# An antibody Fv against a Lactobacillaceae thioredoxin family protein

The surface this Fv covers on a thioredoxin family protein from Lactobacillaceae centres on a beta strand, flanked by loops, helices and the N-terminal segment. It mixes basic side chains, small hydrophobic patches and exposed backbone.

Target: MSTIDKTLTLINFENNWCAQCYTQRPIINKISHDFNSYLNVRVVNSDVHPEPAKKYNVYSAPSTILLRDGKIVEKITRFIDQSQLTTLIKYYL

Starting design: VH: QVQLQQWGAGLLKPSETLSLTCAVYGGSVSDDFWSWIRQPPGKGLEWIGEIIVEDLIFYNPSLKSRVTMSVDTSKNQFSLKVSSVTAADTAVYFCARDENGKYELDVWGKGTTVTVSS VL: QSVLTQPPSASGTPGQRVSISCSGSSSNIGGRNVWWYQQLPGTAPKLLIFDNNKRPSGVPDRFSGSKSGTSASLAISGLRSEDEADYYCAAADSGIDAAVFGTGTKVTVL

Backbone model:
């Protein structure tokens, strides 16, 4: 039930040449599941949709940004493991 | 509980612009991801696009050149426009909520039938 | 355009088990979770199965989902006349960065 204000959004950036994205994707999926009530999650293929990466100045993959009310609060331009990402998300909840 | 009400013009001529609106009740248009899906008569479902935030919108690549989606936060509504319609755009159009951004469409509008005359 | 392949129809008598296959590729089902939607005649689709095998509240446990490799399956056990509907699988596709739906299966209860 999503009556809680879901102001936190995670955007994960991939591209077609990103080997580490295959390792990152299961972590993003688990985070999406675990935080289903608090967090919106979107995986983006920047080769198909380049506009979000340009908007947020993201030039590599995998990259992850956290948005609150449309404003960047975290930007991680590298692989991030589940424990590290969970800690960051909880800080902003 | 979130509910969606949708409306728009149902009969169009070729080359006209399709315009549909979806109002969000029991929630905020700013809180979730919002999708448009269409279903031609007797056929399956086609995802058209999704709004994350006001100016972050993802379109199905096959439709991208003709589709525009938007949000009106003051009215708690989101909208779809499809330009240069042909008979191939005849379908029932649905708005839906993607609760968590992974295409999990858990709330749907009732549909708007759009017919493009030949 | 990418599409997930389903048989066009399936049928059974009340109480029987019906299974619906959904065939995709490594860019969708192989790397992403699968959803199933039920569409009763004249209505909007309804989420039936999420994350491969999970049921939303209100969906009976006679509906079950599974995934293996690049394919998924929906099973309806204890078939009832109210299950007569169209069923669609869905998944995200990383190649086109969009949701893709299955071709749909009409289930008929005899």
């Amino acid at each position: 039930m999503s009556t809680i204000d879901k102001t936190l959004t995670l955007i994960n950036f991939e591209n077609n040449w990103c080997a580490q994205c295959y390792t990152q994707r299961p972590i993003i999926n688990k985070i999406s599941h675990d935080f289903n009530s608090y967090l919106n999650v979107r995986v983006v293929n920047s080769d198909v949709h380049p506009e979000p990466a340009k908007k947020y100045n993201v030039y590599s993959a995998p990259s992850t940004i956290l948005l609150r009310d449309g404003k960047i609060v975290e930007k991680i331009t590298r692989f991030i493991d589940q424990s590290q990402l969970t800690t960051l998300i909880k800080y902003y909840l | 509980q979130v509910q969606l009400q949708q409306w728009g013009a149902g009969l169009l001529k070729p080359s006209e612009t399709l315009s549909l609106t979806c109002a969000v009740y029991g929630g905020s248009v700013s809180d979730d991801f919002w999708s448009w899906i269409r279903q031609p008569p007797g056929k399956g479902l086609e995802w058209i696009g999704e709004i994350i935030v006001e100016d972050l919108i993802f379109y199905n690549p096959s439709l991208k050149s003709r589709v525009t989606m938007s949000v009106d936060t003051s009215k708690n509504q989101f909208s779809l426009k499809v330009s240069s319609v042909t008979a191939a755009d005849t379908a029932v159009y649905f708005c839906a909520r993607d609760e968590n951004g992974k295409y999990e469409l858990d709330v749907w509008g009732k549909g708007t039938t759009v017919t493009v005359s030949s | 355009q990418s599409v997930l392949t389903q048989p066009p129809s399936a049928s059974g008598t009340p109480g029987q088990r019906v299974s619906i296959s959904c065939s995709g590729s490594s860019s969708n089902i192989g790397g992403r979770n699968v959803w199933w939607y039920q569409q009763l005649p004249g209505t909007a689709p309804k989420l039936l199965i999420f994350d491969n095998n999970k049921r939303p509240s209100g969906v009976p446990d006679r509906f079950s989902g599974s995934k293996s490799g690049t394919s998924a399956s929906l099973a309806i056990s204890g078939l009832r006349s109210e299950d007569e509907a169209d069923y669609y699988c869905a998944a995200a596709d990383s190649g086109i960065d969009a949701a893709v739906f299955g071709t749909g299966t009409k289930v008929t209860v005899l």

All structures and binding effects here are model predictions, and experiments might show otherwise. Numbering is sequential along each chain. Binder residues carry VH or VL, and residues without a prefix belong to the target. Each mutant is built from, and compared with, the best design so far.

## VL G31->Q

VL G31, in CDR-L1, grazes R25 and N29. The swap is predicted to be neutral and is not kept. Glutamine hydrogen-bonds to R25, but VL R32 loses its packing there and its salt bridge to E14, so gain and loss may cancel.

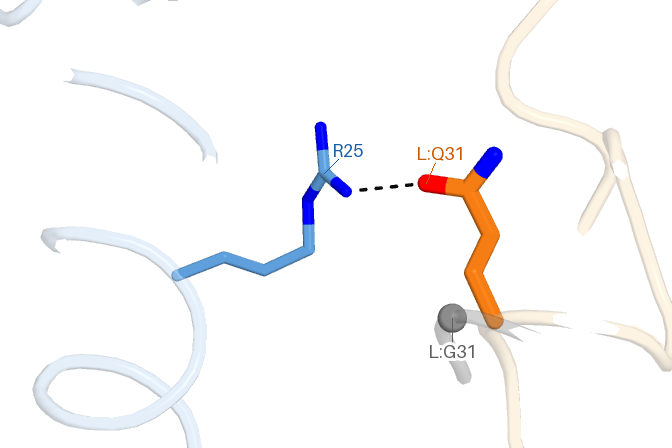
VL G31->Q beside R25, with the old side chain gray, the new one orange and target residues blue. Throughout, dashed lines are the polar contacts of just the one model drawn; the text goes by what most predictions agree on, which may be fewer bonds.

## VH R97->Y + VL D97->G

VH R97 has no steady target contact. VL D97 lies against V44, N45, V48 and H49, hydrogen-bonding to H49 and the N45 backbone. Computed binding goes down sharply, and no reliable pose emerges. Losing the aspartate's bonds is a plausible cause, though the swaps are not separated.

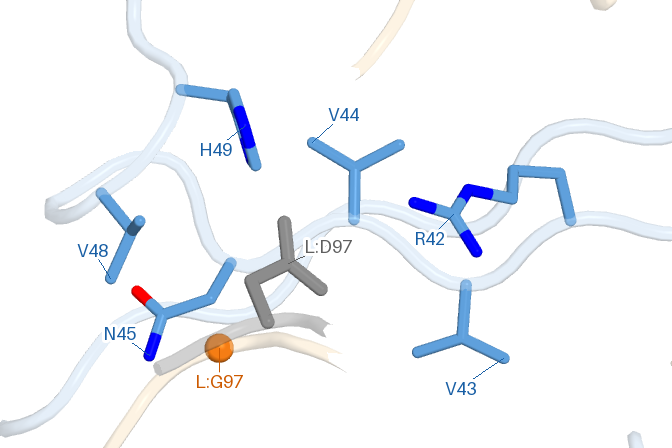
VL D97->G overlaid on the earlier pose, with V44, N45 and H49.

## VH G101->Y

VH G101, in CDR-H3, lightly contacts V41 and R42 on the central strand. The mutant is expected to be a weaker binder. Its placement is uncertain, but a bulky ring may not fit where glycine sits.

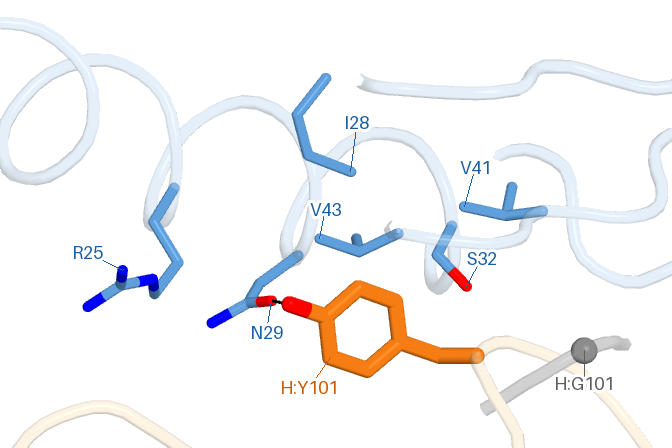
VH G101->Y with I28, S32, V41 and V43.

## VH D55->S + VH E99->Q

VH D55 forms a salt bridge with K55, and VH E99 another with K6. The predicted effect is strongly negative, with no dependable pose. Both replacements are polar but uncharged, suggesting that at least one lysine needs an acidic partner.

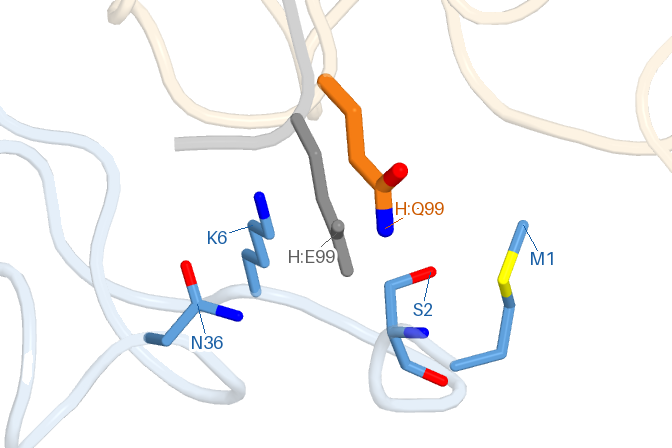
VH E99->Q with S2, K6 and N36.

## VH F33->H + VH F58->M + VL G31->A

VH F33 rests on N40, V41 and R42, VH F58 covers R42, V44, H49 and P52, and VL G31 skims R25 and N29. Together the swaps are expected to reduce affinity greatly. The complex is not modelled with confidence, but disturbed aromatic packing around R42 could be responsible.

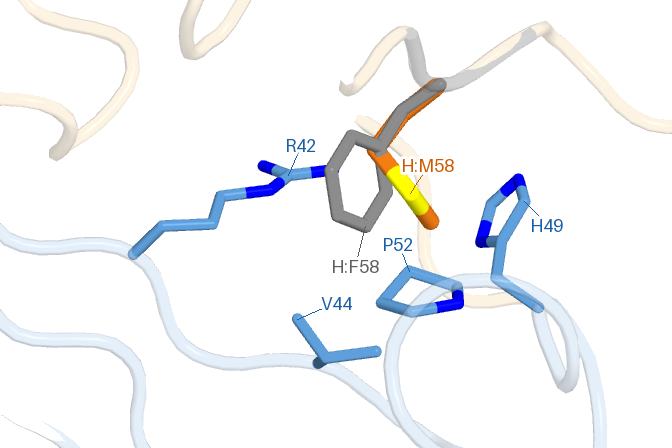
VH F58->M overlaid on the earlier pose, with R42, V44, H49 and P52.

## VH I52->L

VH I52, in CDR-H2, sits against R42. The swap is predicted to be beneficial and is carried forward. Leucine itself only brushes T9, but R42 gains packing from VH E50, a salt bridge with VH D98 and a hydrogen bond from the VH G101 backbone. Moving the side-chain branch outward may let these neighbours settle around the arginine, outweighing the loss of VL R32's contacts with E14 and R25.

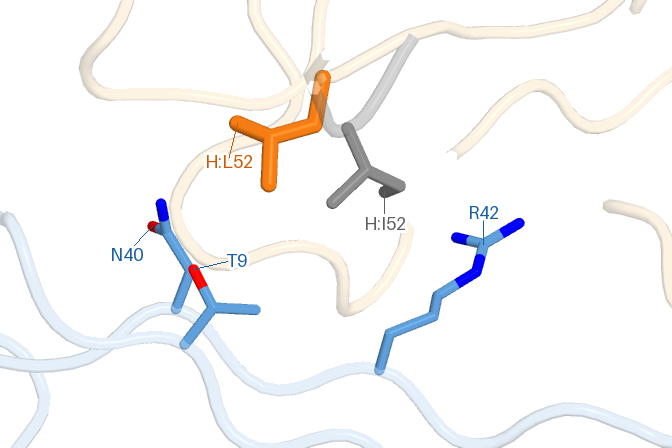
VH I52->L with T9, N40 and R42.

## VH L56->I

VH L56 packs against I11 and P52. With isoleucine, computed binding goes down. The new residue makes only glancing contact with I11, Y56 and L67. Since both isomers are hydrophobic, shape probably makes the difference.

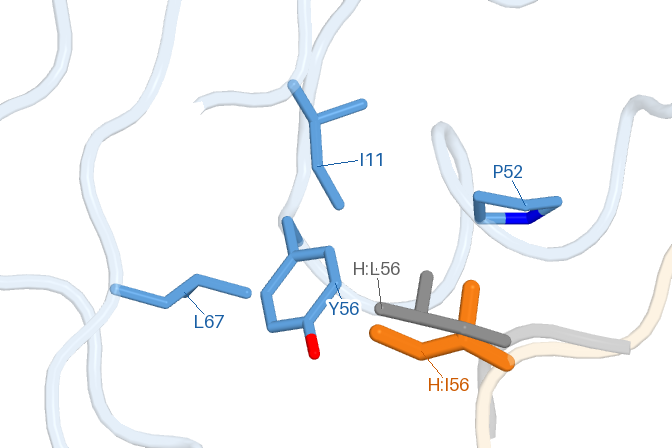
VH L56->I with I11, P52, Y56 and L67.

## VH F58->E + VL I96->Y

VH F58 spans R42, V44, H49 and P52, while VL I96 just reaches V48 and H49. This mutant is expected to be a much weaker binder, and its pose is unresolved. A carboxylate likely suits the valine and proline poorly, although the added tyrosine may also interfere.

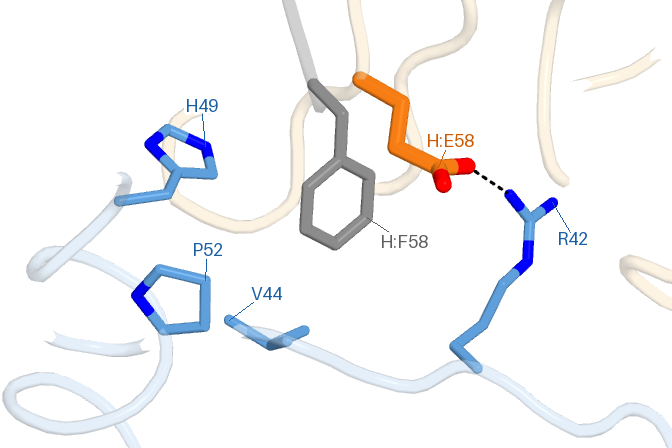
VH F58->E with R42, V44, H49 and P52.

## VL D97->H

VL D97 links CDR-L3 to H49 and the N45 backbone. Histidine is predicted to be highly deleterious. No trustworthy pose results; the larger ring presumably cannot reproduce the carboxylate's hydrogen bonds.

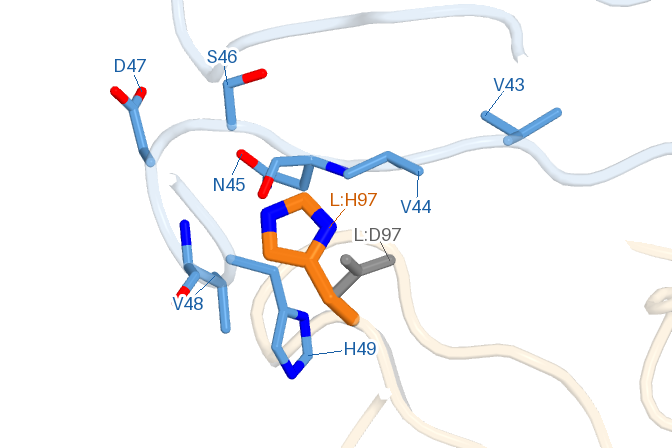
VL D97->H overlaid on the earlier pose, with N45, V48 and H49.

## VL D97->S

Serine replaces the same aspartate beside N45 and H49 with a small hydroxyl-bearing side chain. Computed binding falls steeply, leaving the pose in doubt. Excess bulk cannot explain both this and histidine, so aspartate's charge and reach probably matter.

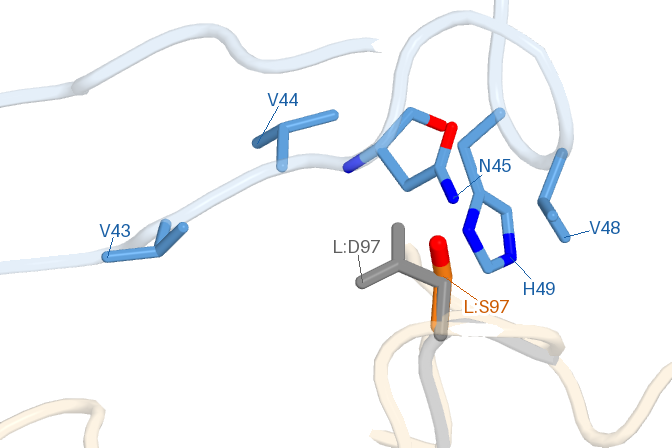
VL D97->S overlaid on the earlier pose, with V44, N45 and H49.

## VH D55->W + VH N100->R

VH D55 pairs with K55. VH N100 hydrogen-bonds to K6 and N36 and, backbone to backbone, to V41. The swaps are expected to reduce affinity severely, and the Fv cannot be placed reliably. Removing an acid and adding a base near target lysines may be unfavorable, as may the extra bulk.

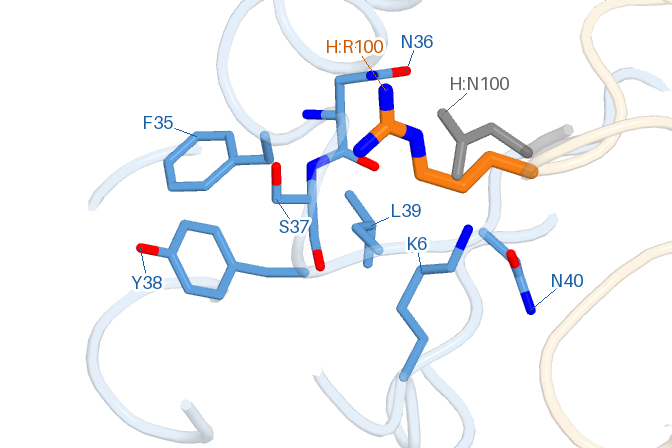
VH N100->R overlaid on the earlier pose, with K6, N36 and N40.

## VL S94->N + VL G95->R

VL S94 hydrogen-bonds to N45 through its backbone, and VL G95 grazes N45 and V48. The predicted effect is positive, and both swaps join the best design so far. The backbone bond persists, the new arginine lightly touches N16, N45 and V48, and VL R32 regains its packing against R25. These small changes do not clearly explain the gain.

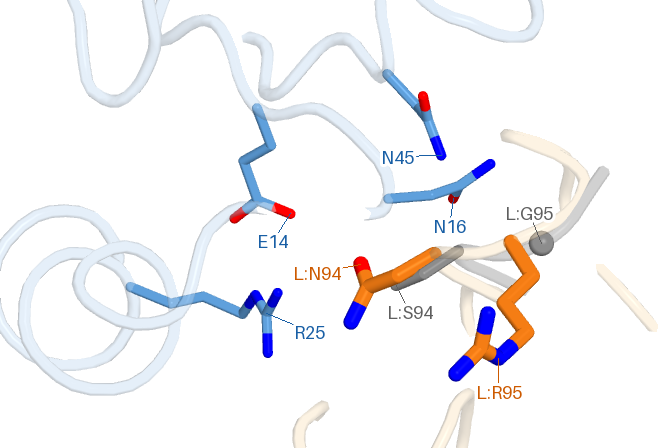
VL S94->N + VL G95->R with E14, N16, R25 and N45.

## VL D97->S

In the altered CDR-L3, VL D97 still bonds to N45 and H49. The serine mutant is again expected to be a far weaker binder, with no settled pose. The neighbouring swaps apparently do not relieve the need for aspartate.

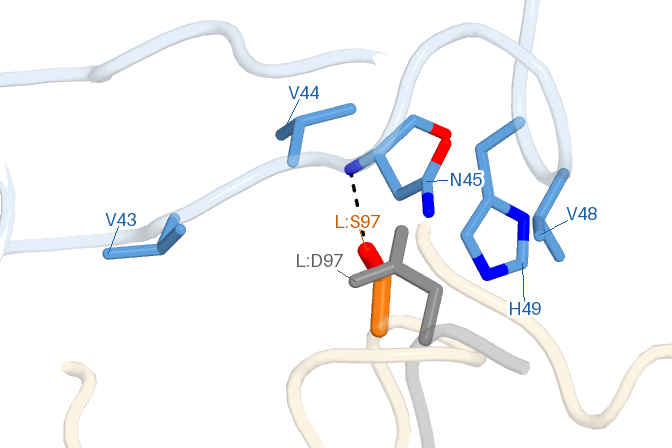
VL D97->S with V44, N45, V48 and H49.

## VH E50->Y + VH F58->H

VH E50 forms a salt bridge with R42, which VH F58 also contacts along with V44, H49 and P52. The pair is predicted to be strongly deleterious. The geometry is uncertain, but R42 may suffer from losing a counter-charge and a nonpolar neighbour together.

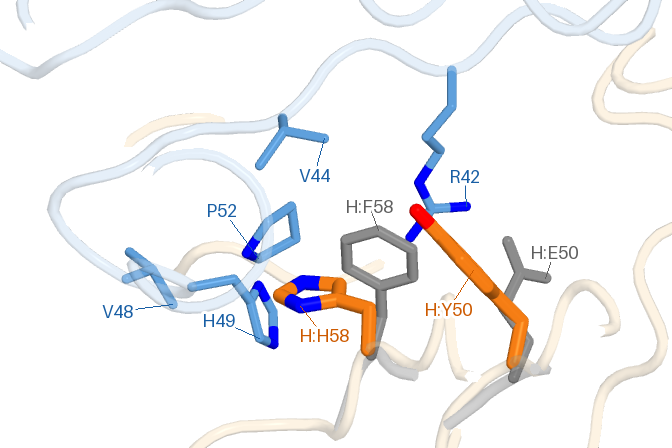
VH E50->Y + VH F58->H overlaid on the earlier pose, with R42, V44 and P52.

## VL D51->Y + VL N94->Y + VL D97->Y

VL D51 brushes H33, the VL N94 backbone bonds to N45, and VL D97 holds N45 and H49. Computed binding drops by a wide margin, and no convincing pose remains. Given the single swaps at VL D97, losing that aspartate could be enough.

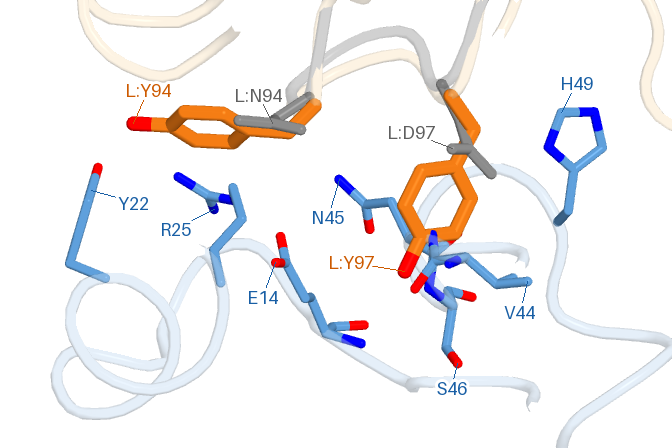
VL N94->Y + VL D97->Y overlaid on the earlier pose, with R25, N45 and H49.

## VH D31->S

VH D31, in CDR-H1, lies near the like-charged D5 and bonds to N40 through its backbone. Computed binding is essentially unchanged, so the swap is set aside. Serine keeps the bond and removes the charge repulsion, which seems to cost little.

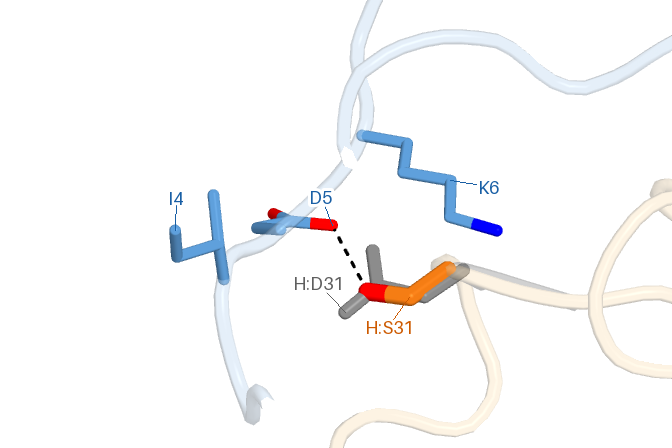
VH D31->S with I4, D5 and K6.

## VH F33->L + VH Y59->P + VL R95->S

VH F33 now rests on N40 and R42, the VH Y59 backbone bonds to H49, and VL R95 skims N16, N45 and V48. The combination is expected to enhance affinity and is kept.

Leucine preserves the packing, proline retains the backbone bond while also pressing against H49, and serine stays peripheral. VL D97 gains a salt bridge with R42 and VH K64 a hydrogen bond to the V48 backbone, while VH Y103 and VL R32 lose packing. A closer fit around H49 may help, but no single swap can be credited.

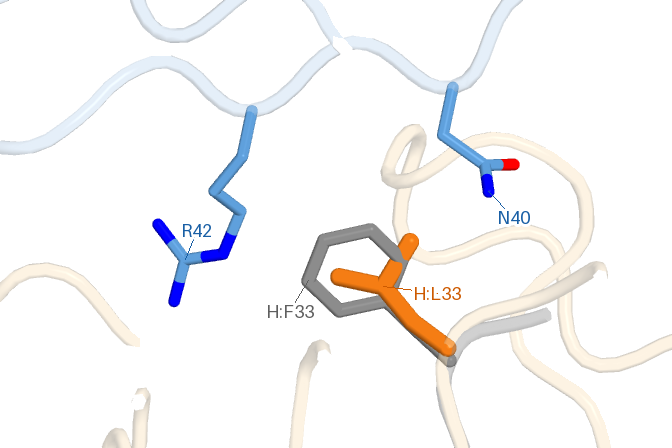
VH F33->L with N40 and R42.

## VH D31->S + VH D32->Y

VH D31 contacts D5, K6 and N40, and VH D32 forms a salt bridge with K6. The mutant is expected to be a stronger binder, and both swaps stay.

Serine keeps its position's contacts without the repulsion. Tyrosine gives up the salt bridge, packs against S2 and K6, and hydrogen-bonds to S2 and the I4 backbone. VH S28, VH R97 and VH E99 add contacts with this N-terminal segment, while VH N100 loses its bonds to K6 and N36. Serine alone is predicted to be neutral in an earlier background, which points to tyrosine, though the two may cooperate.

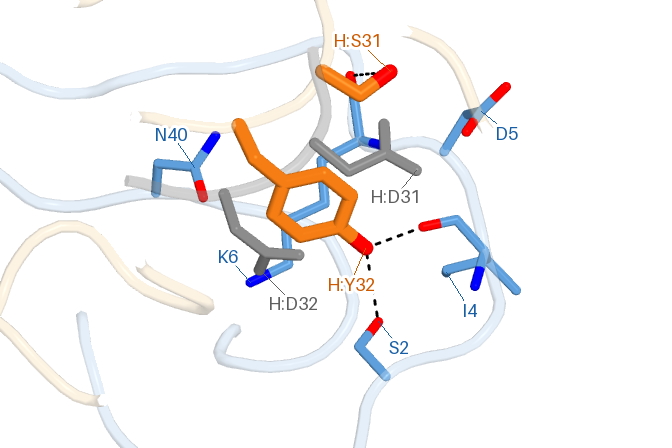
VH D31->S + VH D32->Y with S2, I4, D5, K6 and N40.

## The resulting design

The overall best design carries VH D31->S + VH D32->Y + VH F33->L + VH I52->L + VH Y59->P + VL S94->N + VL G95->S. It is expected to be a much stronger binder than the start, and its interface is modelled with confidence.

Final design: VH: QVQLQQWGAGLLKPSETLSLTCAVYGGSVSSYLWSWIRQPPGKGLEWIGEILVEDLIFPNPSLKSRVTMSVDTSKNQFSLKVSSVTAADTAVYFCARDENGKYELDVWGKGTTVTVSS VL: QSVLTQPPSASGTPGQRVSISCSGSSSNIGGRNVWWYQQLPGTAPKLLIFDNNKRPSGVPDRFSGSKSGTSASLAISGLRSEDEADYYCAAADNSIDAAVFGTGTKVTVL

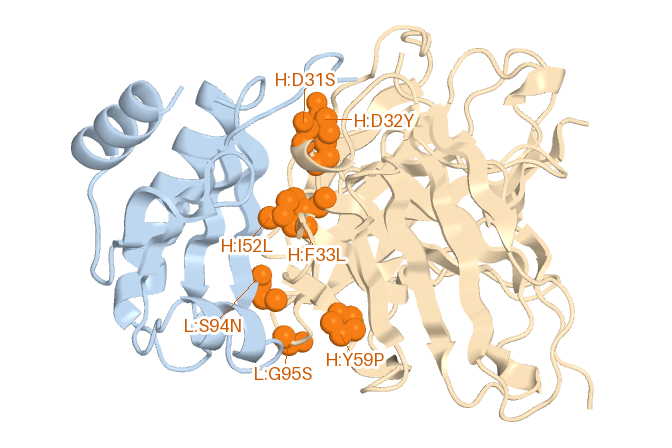
The final complex, with the target pale blue, the binder pale orange and side chains that differ from the start as orange spheres.

## What this target wants from a binder

The predictions most clearly favor aspartate at VL 97, facing R42, N45 and H49. They also favor acids at VH 50, VH 55 and VH 99, opposite R42, K55 and K6, and phenylalanine at VH 58 over V44 and P52, although that evidence comes from combined swaps.

Leucine is preferred to isoleucine at VH 52 and VH 56. Within combinations, serine at VH 31 and tyrosine at VH 32 suit the target's N-terminal segment, while leucine at VH 33 and proline at VH 59 fit beside R42 and H49.

The predictions argue against replacing VL D97, putting a large ring in place of VH G101, or stripping away the acids and aromatic packing at the heart of the interface.